Client: My target is an SRPBCC family protein from Acidobacteriota, possibly just one domain of it: MSVRDIPRSEWPTALQEFSNDHRAWLATVERIDVVGERHVEAVERPLSAVTPEMEARRVVGIAIQFQADSHSRTVHVNTPTRLRVDQSGGGTARALEIEAANGERTRIRFRAIPLPEALDGIAPGEI

The starting design is an 82-residue minibinder: SEEKIAEKAKEIIAKIRGGGYLTKEDREALKAFEEEVRRELPEPEAQRYLTEIYLAYKEQLKNNPGFREARDARRAERRAAQ

Structure prediction before any mutation:
Amino acid sequence: MSVRDIPRSEWPTALQEFSNDHRAWLATVERIDVVGERHVEAVERPLSAVTPEMEARRVVGIAIQFQADSHSRTVHVNTPTRLRVDQSGGGTARALEIEAANGERTRIRFRAIPLPEALDGIAPGEI
Amino acid sequence: SEEKIAEKAKEIIAKIRGGGYLTKEDREALKAFEEEVRRELPEPEAQRYLTEIYLAYKEQLKNNPGFREARDARRAERRAAQ
Repeated sequence: MSVRDIPRSEWPTALQEFSNDHRAWLATVERIDVVGERHVEAVERPLSAVTPEMEARRVVGIAIQFQADSHSRTVHVNTPTRLRVDQSGGGTARALEIEAANGERTRIRFRAIPLPEALDGIAPGEI
Repeated sequence: SEEKIAEKAKEIIAKIRGGGYLTKEDREALKAFEEEVRRELPEPEAQRYLTEIYLAYKEQLKNNPGFREARDARRAERRAAQ
């Protein structure tokens, strides 16, 4: 609901803060191509970082790093043109969306960790 | 204190990894722990501790049929009581 466009001048700081806030949170990463088809890159994997790739003082790419089983995996977004943060909860962001020059969008989203009902036998992904 | 929370989280994870059934008392203690963690730590840190416990629970369910059977039996009991 409360989606905010981040000015480009703020991208390096915003990405560092986003990484710090969501380190080890379970991320779902999707790429939406120019025809609107969704391609799932990760489902609920611990996020390591979301970092800018710099050329001089310009962000020319964004790298999303997460754990896939026993390996680290990176999704790269080349030539990002827009960065949007979903802070609908009023606090820690729930999602990040990166639009690239080719029109593709990459979305990182998080869900709340299940409460005791999940540990009481109703864990997500087991239903 | 965060040190005490970290110690409690490790104890909970060890109990989950030791196998067996989480008792009603265990689940009540975990609920109290979640409330304590969310009360005492900023959301980024709180969520990290709860995620670590959740991942240990998921891994135990994946790898331990007896643990999974106990969970399924508890689910069935709750559904029958509804």

How does it sit?

Consultant: All structures and binding effects here are computed estimates, and none has been tested experimentally. The binder's third helix runs from Glu43 and Pro44, beside target Trp25, to Tyr54, against target Leu26 and Ile113. Its second helix covers target Leu115, Pro116 and Leu119, while arginines on its fourth meet the target stretch from Leu119 to Glu126. This design is our first reference, the best so far, on which each round builds.

Client: What happens with Glu34 to Ser, Gln47 to Met and Tyr57 to Val?

Consultant: The variant is far less likely to bind, by the model. The original residues rest on target Leu115, Trp25 and Leu119, respectively. Ser and Val may be too short to reach, but no reliable pose emerges to show new contacts, and the three effects cannot be separated.

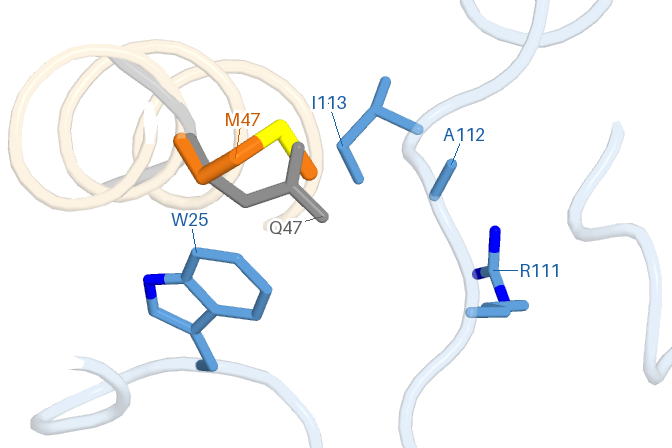
Gln47 to Met near target Trp25 and Ile113, with the old side chain gray, the new one orange and target residues blue. Here and below, any dashes link polar atoms that lie close in one sampled model; the discussion ignores those that don't recur across predictions.

Client: And Pro44 to Lys, Arg75 to Thr and Arg78 to Glu?

Consultant: They are predicted to destabilize the complex severely, leaving its arrangement uncertain. In the reference, Pro44 touches target Asp21, Arg75 forms a salt bridge with target Glu126, and Arg78 lies against target Asp120. Removing two positive charges and adding a negative one plausibly suits that acidic patch poorly.

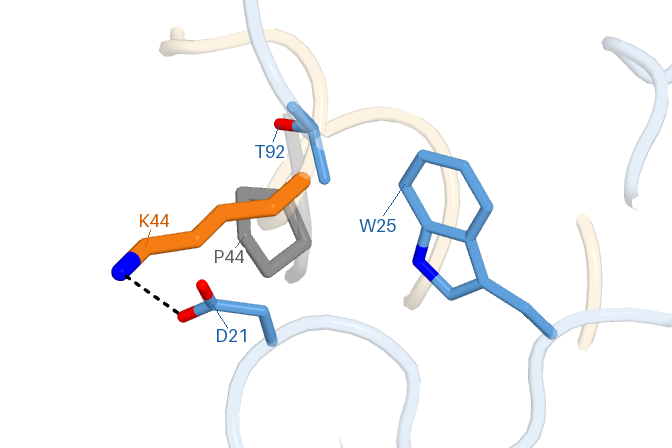
Pro44 to Lys beside target Asp21, Trp25 and Thr92.

Client: How about Gln47 to Phe with Leu61 to Phe?

Consultant: That pair is predicted to impair binding greatly. Gln47 lies on target Trp25, while Leu61 has no consistent partner. An aromatic ring can stack on tryptophan if it has room, but the model finds no convincing placement for this binder, and either mutation could be responsible.

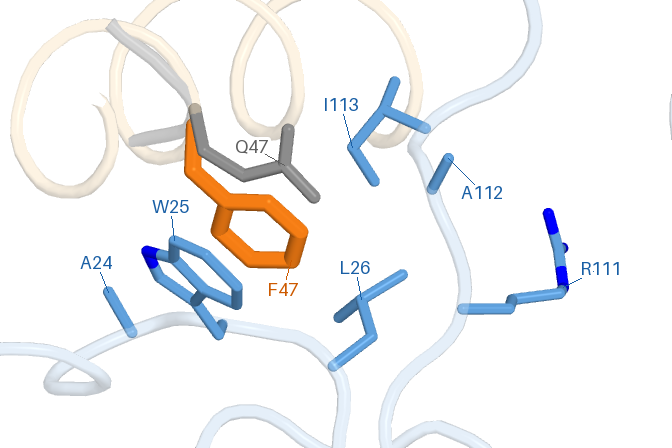
Gln47 to Phe near target Trp25 and Ile113, with the variant overlaid on the reference pose.

Client: What about Glu34 to Gln, Pro44 to Gly and Leu50 to Phe?

Consultant: By the model, this version is much less likely to bind. Glu34 normally meets target Leu115, Pro44's backbone hydrogen-bonds to target Trp25, and Leu50 grazes target Ile113. Glycine might loosen the start of the helix and phenylalanine might crowd the interface, though without a dependable pose both are guesses.

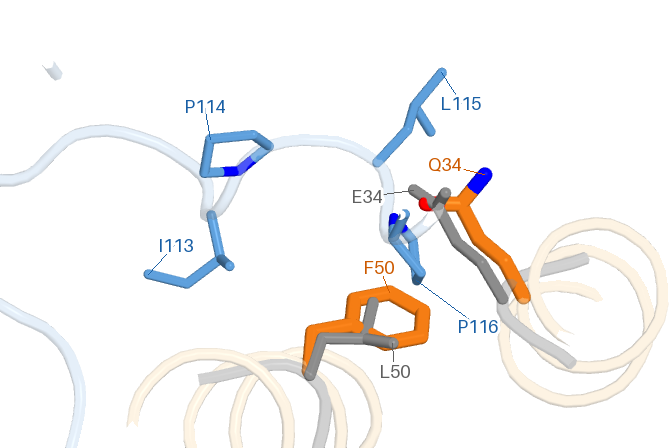
Glu34 to Gln and Leu50 to Phe beside target Ile113 through Pro116.

Client: Suppose we change Arg48 to Thr and Lys58 to Val?

Consultant: The two are predicted to destabilize the complex sharply, and no clear docking remains. Arg48 hydrogen-bonds to the backbone of target Asn20 and Arg23, a reach threonine lacks. Lys58 only brushes target Glu44, so I suspect position 48 more, although this round cannot isolate it.

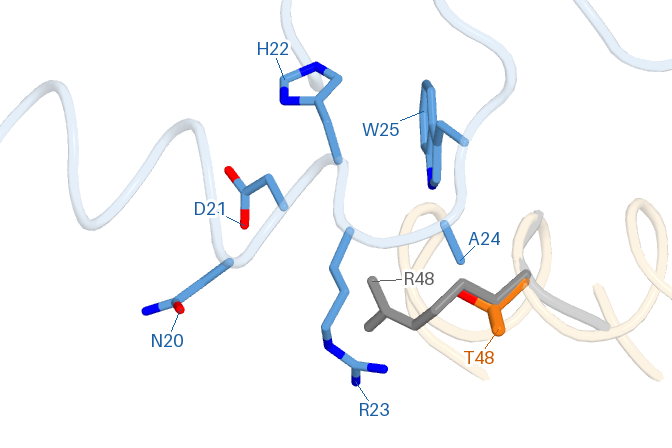
Arg48 to Thr near target Asn20 and Arg23, with the variant overlaid on the reference pose.

Client: What comes of Arg48 to Ser, Tyr54 to Leu and Arg71 to Met?

Consultant: Together they are predicted to impair binding heavily. Besides Arg48's hydrogen bonds, they put at risk Arg71's contact with target Gly121 and Tyr54's with target Leu26, Ile113 and Pro124. Leucine also cannot copy tyrosine's hydrogen bond to target Arg111. The variant's own contacts are unresolved.

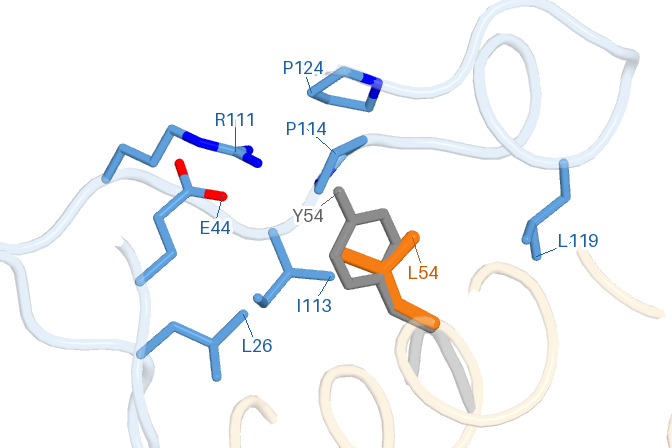
Tyr54 to Leu among target Leu26, Arg111 and Ile113, with the variant overlaid on the reference pose.

Client: And Glu34 to Arg with Pro44 to Asn?

Consultant: This binder is far less likely to bind, by the model, and has no trustworthy pose. One mutation reverses a charge beside target Leu115; the other removes a rigid ring beside target Asp21. Either could disturb the fit.

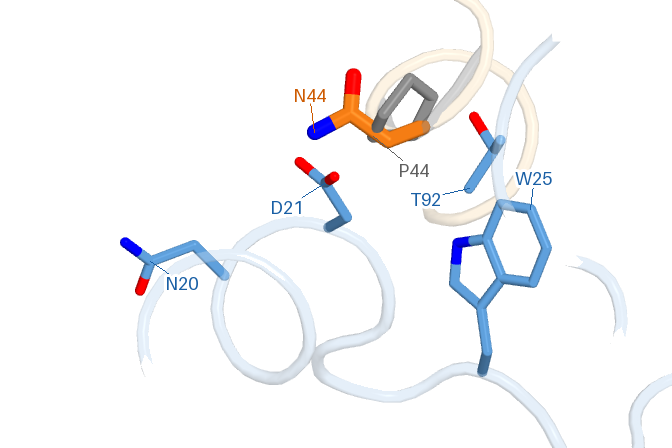
Pro44 to Asn near target Asp21, Trp25 and Thr92.

Client: How do Glu43 to Gln, Arg48 to His and Thr51 to Leu fare?

Consultant: They are predicted to destabilize the complex greatly, with no settled pose. Glu43 hydrogen-bonds to target Thr92 and forms a salt bridge with target Arg94, which neutral glutamine cannot do. Histidine is shorter than Arg48, and leucine adds bulk where Thr51 meets target Leu26. All three could contribute.

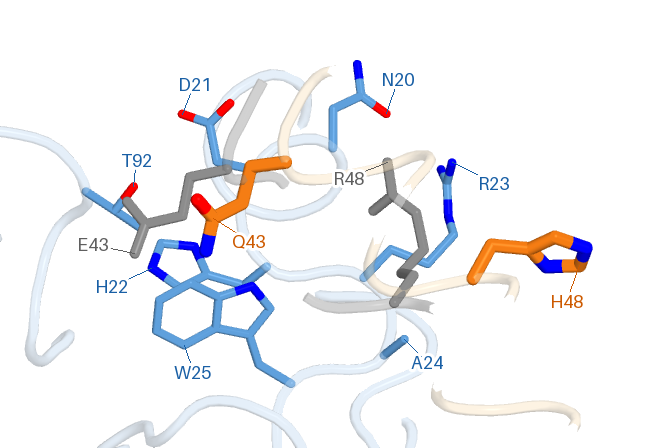
Glu43 to Gln and Arg48 to His near target Asn20, Arg23, Trp25 and Thr92.

Client: What does Arg75 to Gln do alone?

Consultant: It is predicted to improve binding, and it becomes the reference. Glutamine gives up the salt bridge to target Glu126 but still touches target Gly121 and hydrogen-bonds to its backbone. Elsewhere, binder Tyr21 gains a hydrogen bond to the backbone of target Leu119, binder Leu22 contacts that same leucine, and binder Tyr54 reaches target Leu115. The benefit may come from this wider resettling.

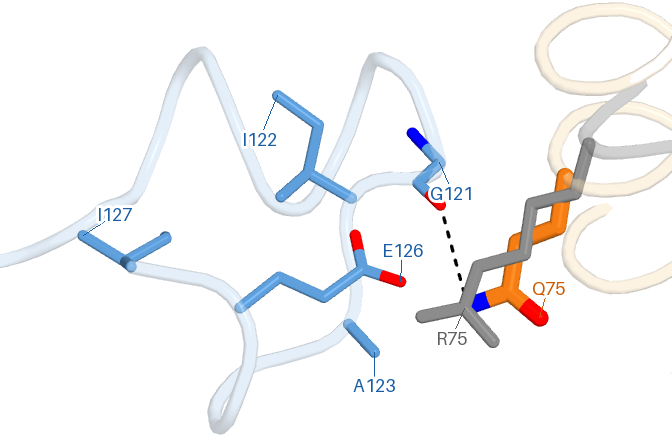
Arg75 to Gln beside target Gly121 and Glu126.

Client: And Arg48 to Leu alone?

Consultant: That single mutation is predicted to impair binding severely, leaving no credible pose. Leucine cannot donate side-chain hydrogen bonds to the backbone of target Asn20 and Arg23. I infer that these bonds outweigh any repulsion between Arg48 and target Arg23, which fits the earlier rounds containing Thr, Ser or His here.

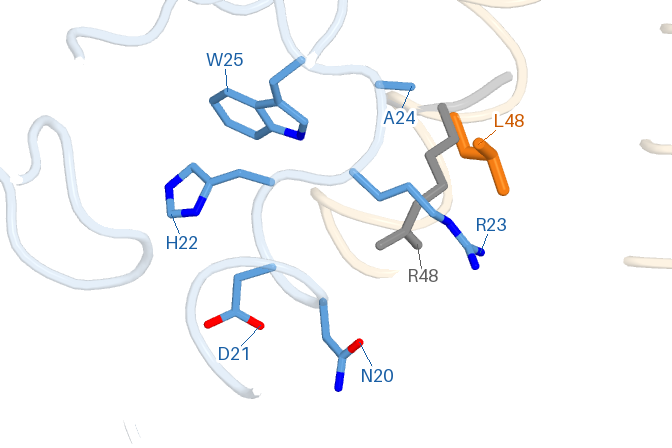
Arg48 to Leu beside target Asn20, Arg23 and Ala24.

Client: What about Arg78 to Tyr?

Consultant: The model makes it less likely to bind, so Arg78 stays. In this reference, arginine touches target Ile122 and forms a salt bridge with target Asp120. Tyrosine keeps the former contact and adds target Glu126, but loses the charge pairing, a plausible cost. The recently gained contacts of binder Tyr21 with target Leu119 and binder Tyr54 with target Leu115 also disappear.

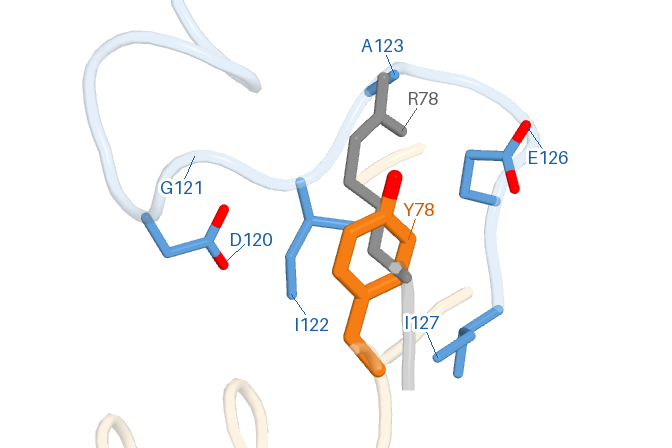
Arg78 to Tyr near target Asp120, Ile122 and Glu126.

Client: How does Tyr54 to Leu behave by itself?

Consultant: It is predicted to destabilize the complex substantially. Tyrosine here spans target Leu26, Ile113, Pro114 and Leu115. Leucine retains Leu26 and Pro114 and picks up target Ile122, but loses the other two. New hydrogen bonds from binder Tyr21 and Gln47 apparently do not compensate, suggesting that this largely nonpolar surface favors a broad ring.

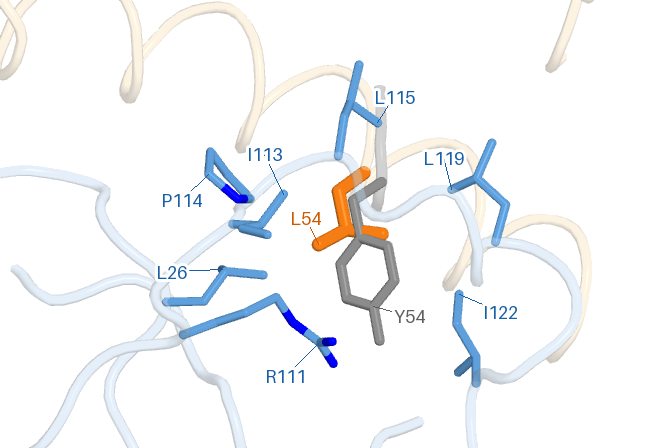
Tyr54 to Leu among target Leu26, Ile113, Pro114 and Leu115.

Client: What if Ala9 goes to Asn and Gln75 back to Arg?

Consultant: That combination is more likely to bind, by the model, and takes over as the reference. Position 9 has no regular target contact either way, and Arg75 only skims target Asp120 and Ile122, whereas glutamine bonded to target Gly121. Binder Glu34 gains contacts with target Pro114 and Leu115, including a hydrogen bond to the latter's backbone, while binder Tyr21, Leu22 and Leu30 let go of target Leu119. These contacts do not readily explain the gain, and they establish no general preference between Arg and Gln.

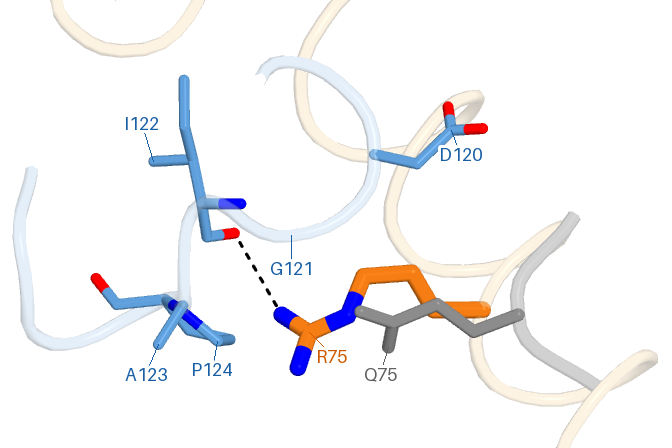
Gln75 to Arg near target Asp120, Gly121 and Ile122.

Client: And Leu30 to Ile, Arg38 to Lys and Thr51 to Ser?

Consultant: The set is predicted to stabilize the complex, so all three carry forward. Position 30 keeps target Leu115 and trades target Pro116 for Leu119. Lys38 loses arginine's hydrogen bond to the backbone of target Ile113, and Ser51 also leaves Ile113 while staying on target Leu26. Binder Arg27 now rests on target Leu119, and binder Lys31 takes over its salt bridge with target Asp120. Better coverage of Leu119 may help, but no one mutation can take the credit.

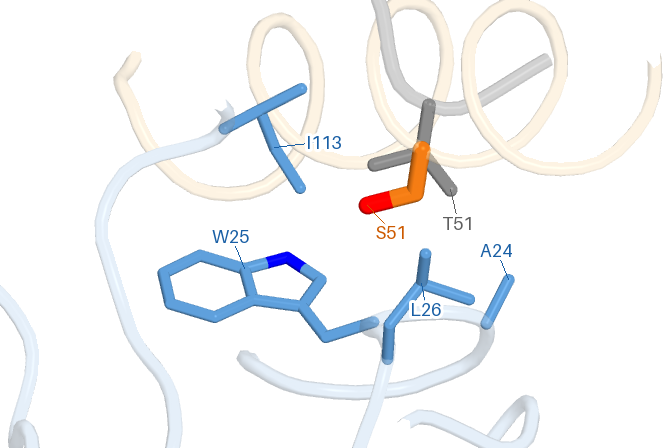
Thr51 to Ser beside target Leu26 and Ile113.

Client: What happens with Glu43 to Asn and Glu59 to Asp?

Consultant: They are predicted to impair binding drastically, and the docking becomes uncertain. Glu43 lies on target Trp25, hydrogen-bonds to target Thr92 and pairs with target Arg94, whereas Glu59 hardly reaches target Arg45. Shorter, uncharged Asn43 is the likelier cause, though it is not isolated.

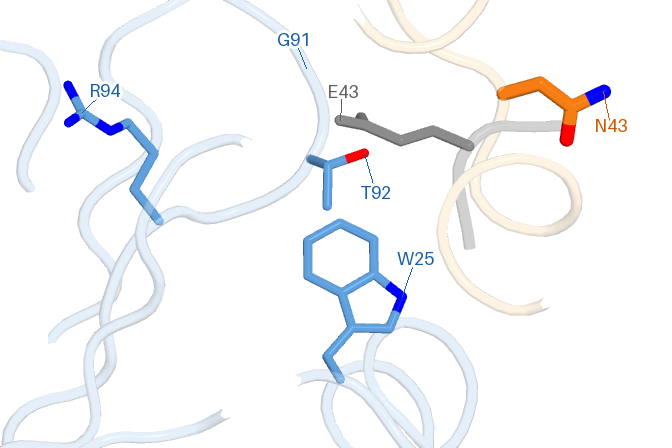
Glu43 to Asn near target Trp25, Thr92 and Arg94.

Client: How about Pro44 to Ile, Tyr54 to Asp and Arg78 to Lys?

Consultant: This variant is less likely to bind, by the model, and the reference stands. Ile44 keeps proline's contacts and adds packing against target Trp25 and Thr92. Asp54 turns the hydrogen bond with target Arg111 into a salt bridge, but loses target Pro114 and Ala118 and sits near the like charge of target Glu44. Lys78 drops arginine's contacts with target Asp120 and Ile122. The losses seem to outweigh the gains.

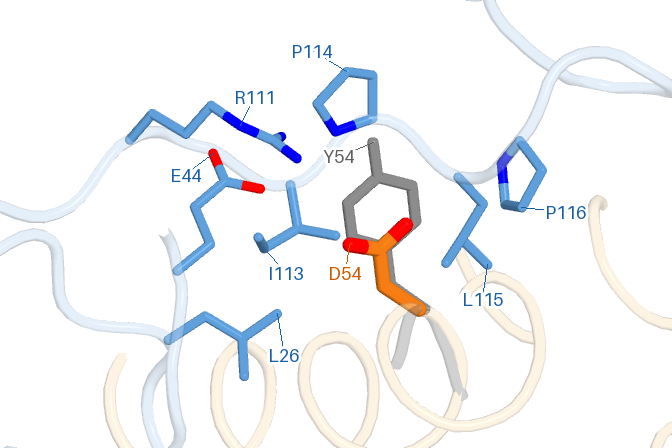
Tyr54 to Asp near target Leu26, Glu44, Arg111 and Pro114.

Client: Which design comes out best overall?

Consultant: The one carrying Ala9 to Asn, Leu30 to Ile, Arg38 to Lys and Thr51 to Ser, with its original Arg75 restored. It has a confidently modeled interface and is predicted to improve binding greatly over the start.

Its sequence is: SEEKIAEKNKEIIAKIRGGGYLTKEDREAIKAFEEEVKRELPEPEAQRYLSEIYLAYKEQLKNNPGFREARDARRAERRAAQ

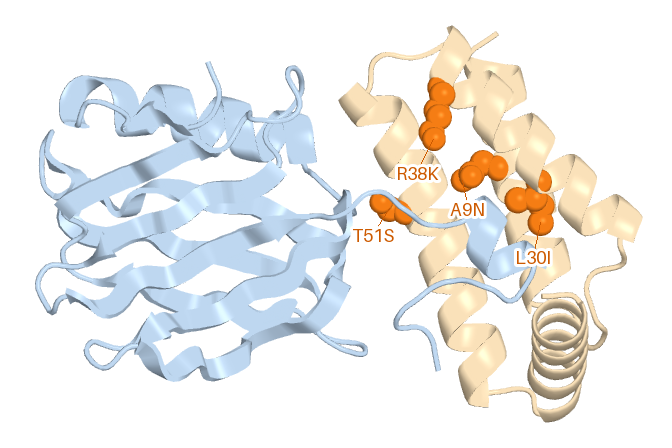
The whole final complex, with the target pale blue, the binder pale orange and side chains that differ from the start as orange spheres.

Client: So what does this target want from a binder?

Consultant: The predictions favor arginine at binder position 48, bonding to the backbone of target Asn20 and Arg23, and tyrosine at 54, spread over target Leu26, Ile113 and Pro114. Arg78 also suits the region around target Asp120. Single mutations support all three, so avoid leucine at 48 or 54 and tyrosine at 78.

With less certainty, because the evidence comes from combined mutations, they favor glutamate at 43 facing target Thr92 and Arg94, Pro44 and Gln47 beside target Trp25, and a small residue at 51. Target Leu115 and Leu119 suit nonpolar cover such as Ile30, with Lys31 pairing with target Asp120 nearby. Position 75 accommodates Arg or Gln, depending on context. Be wary of removing the charge at 43, or of placing acidic side chains near target Glu44 or Asp120.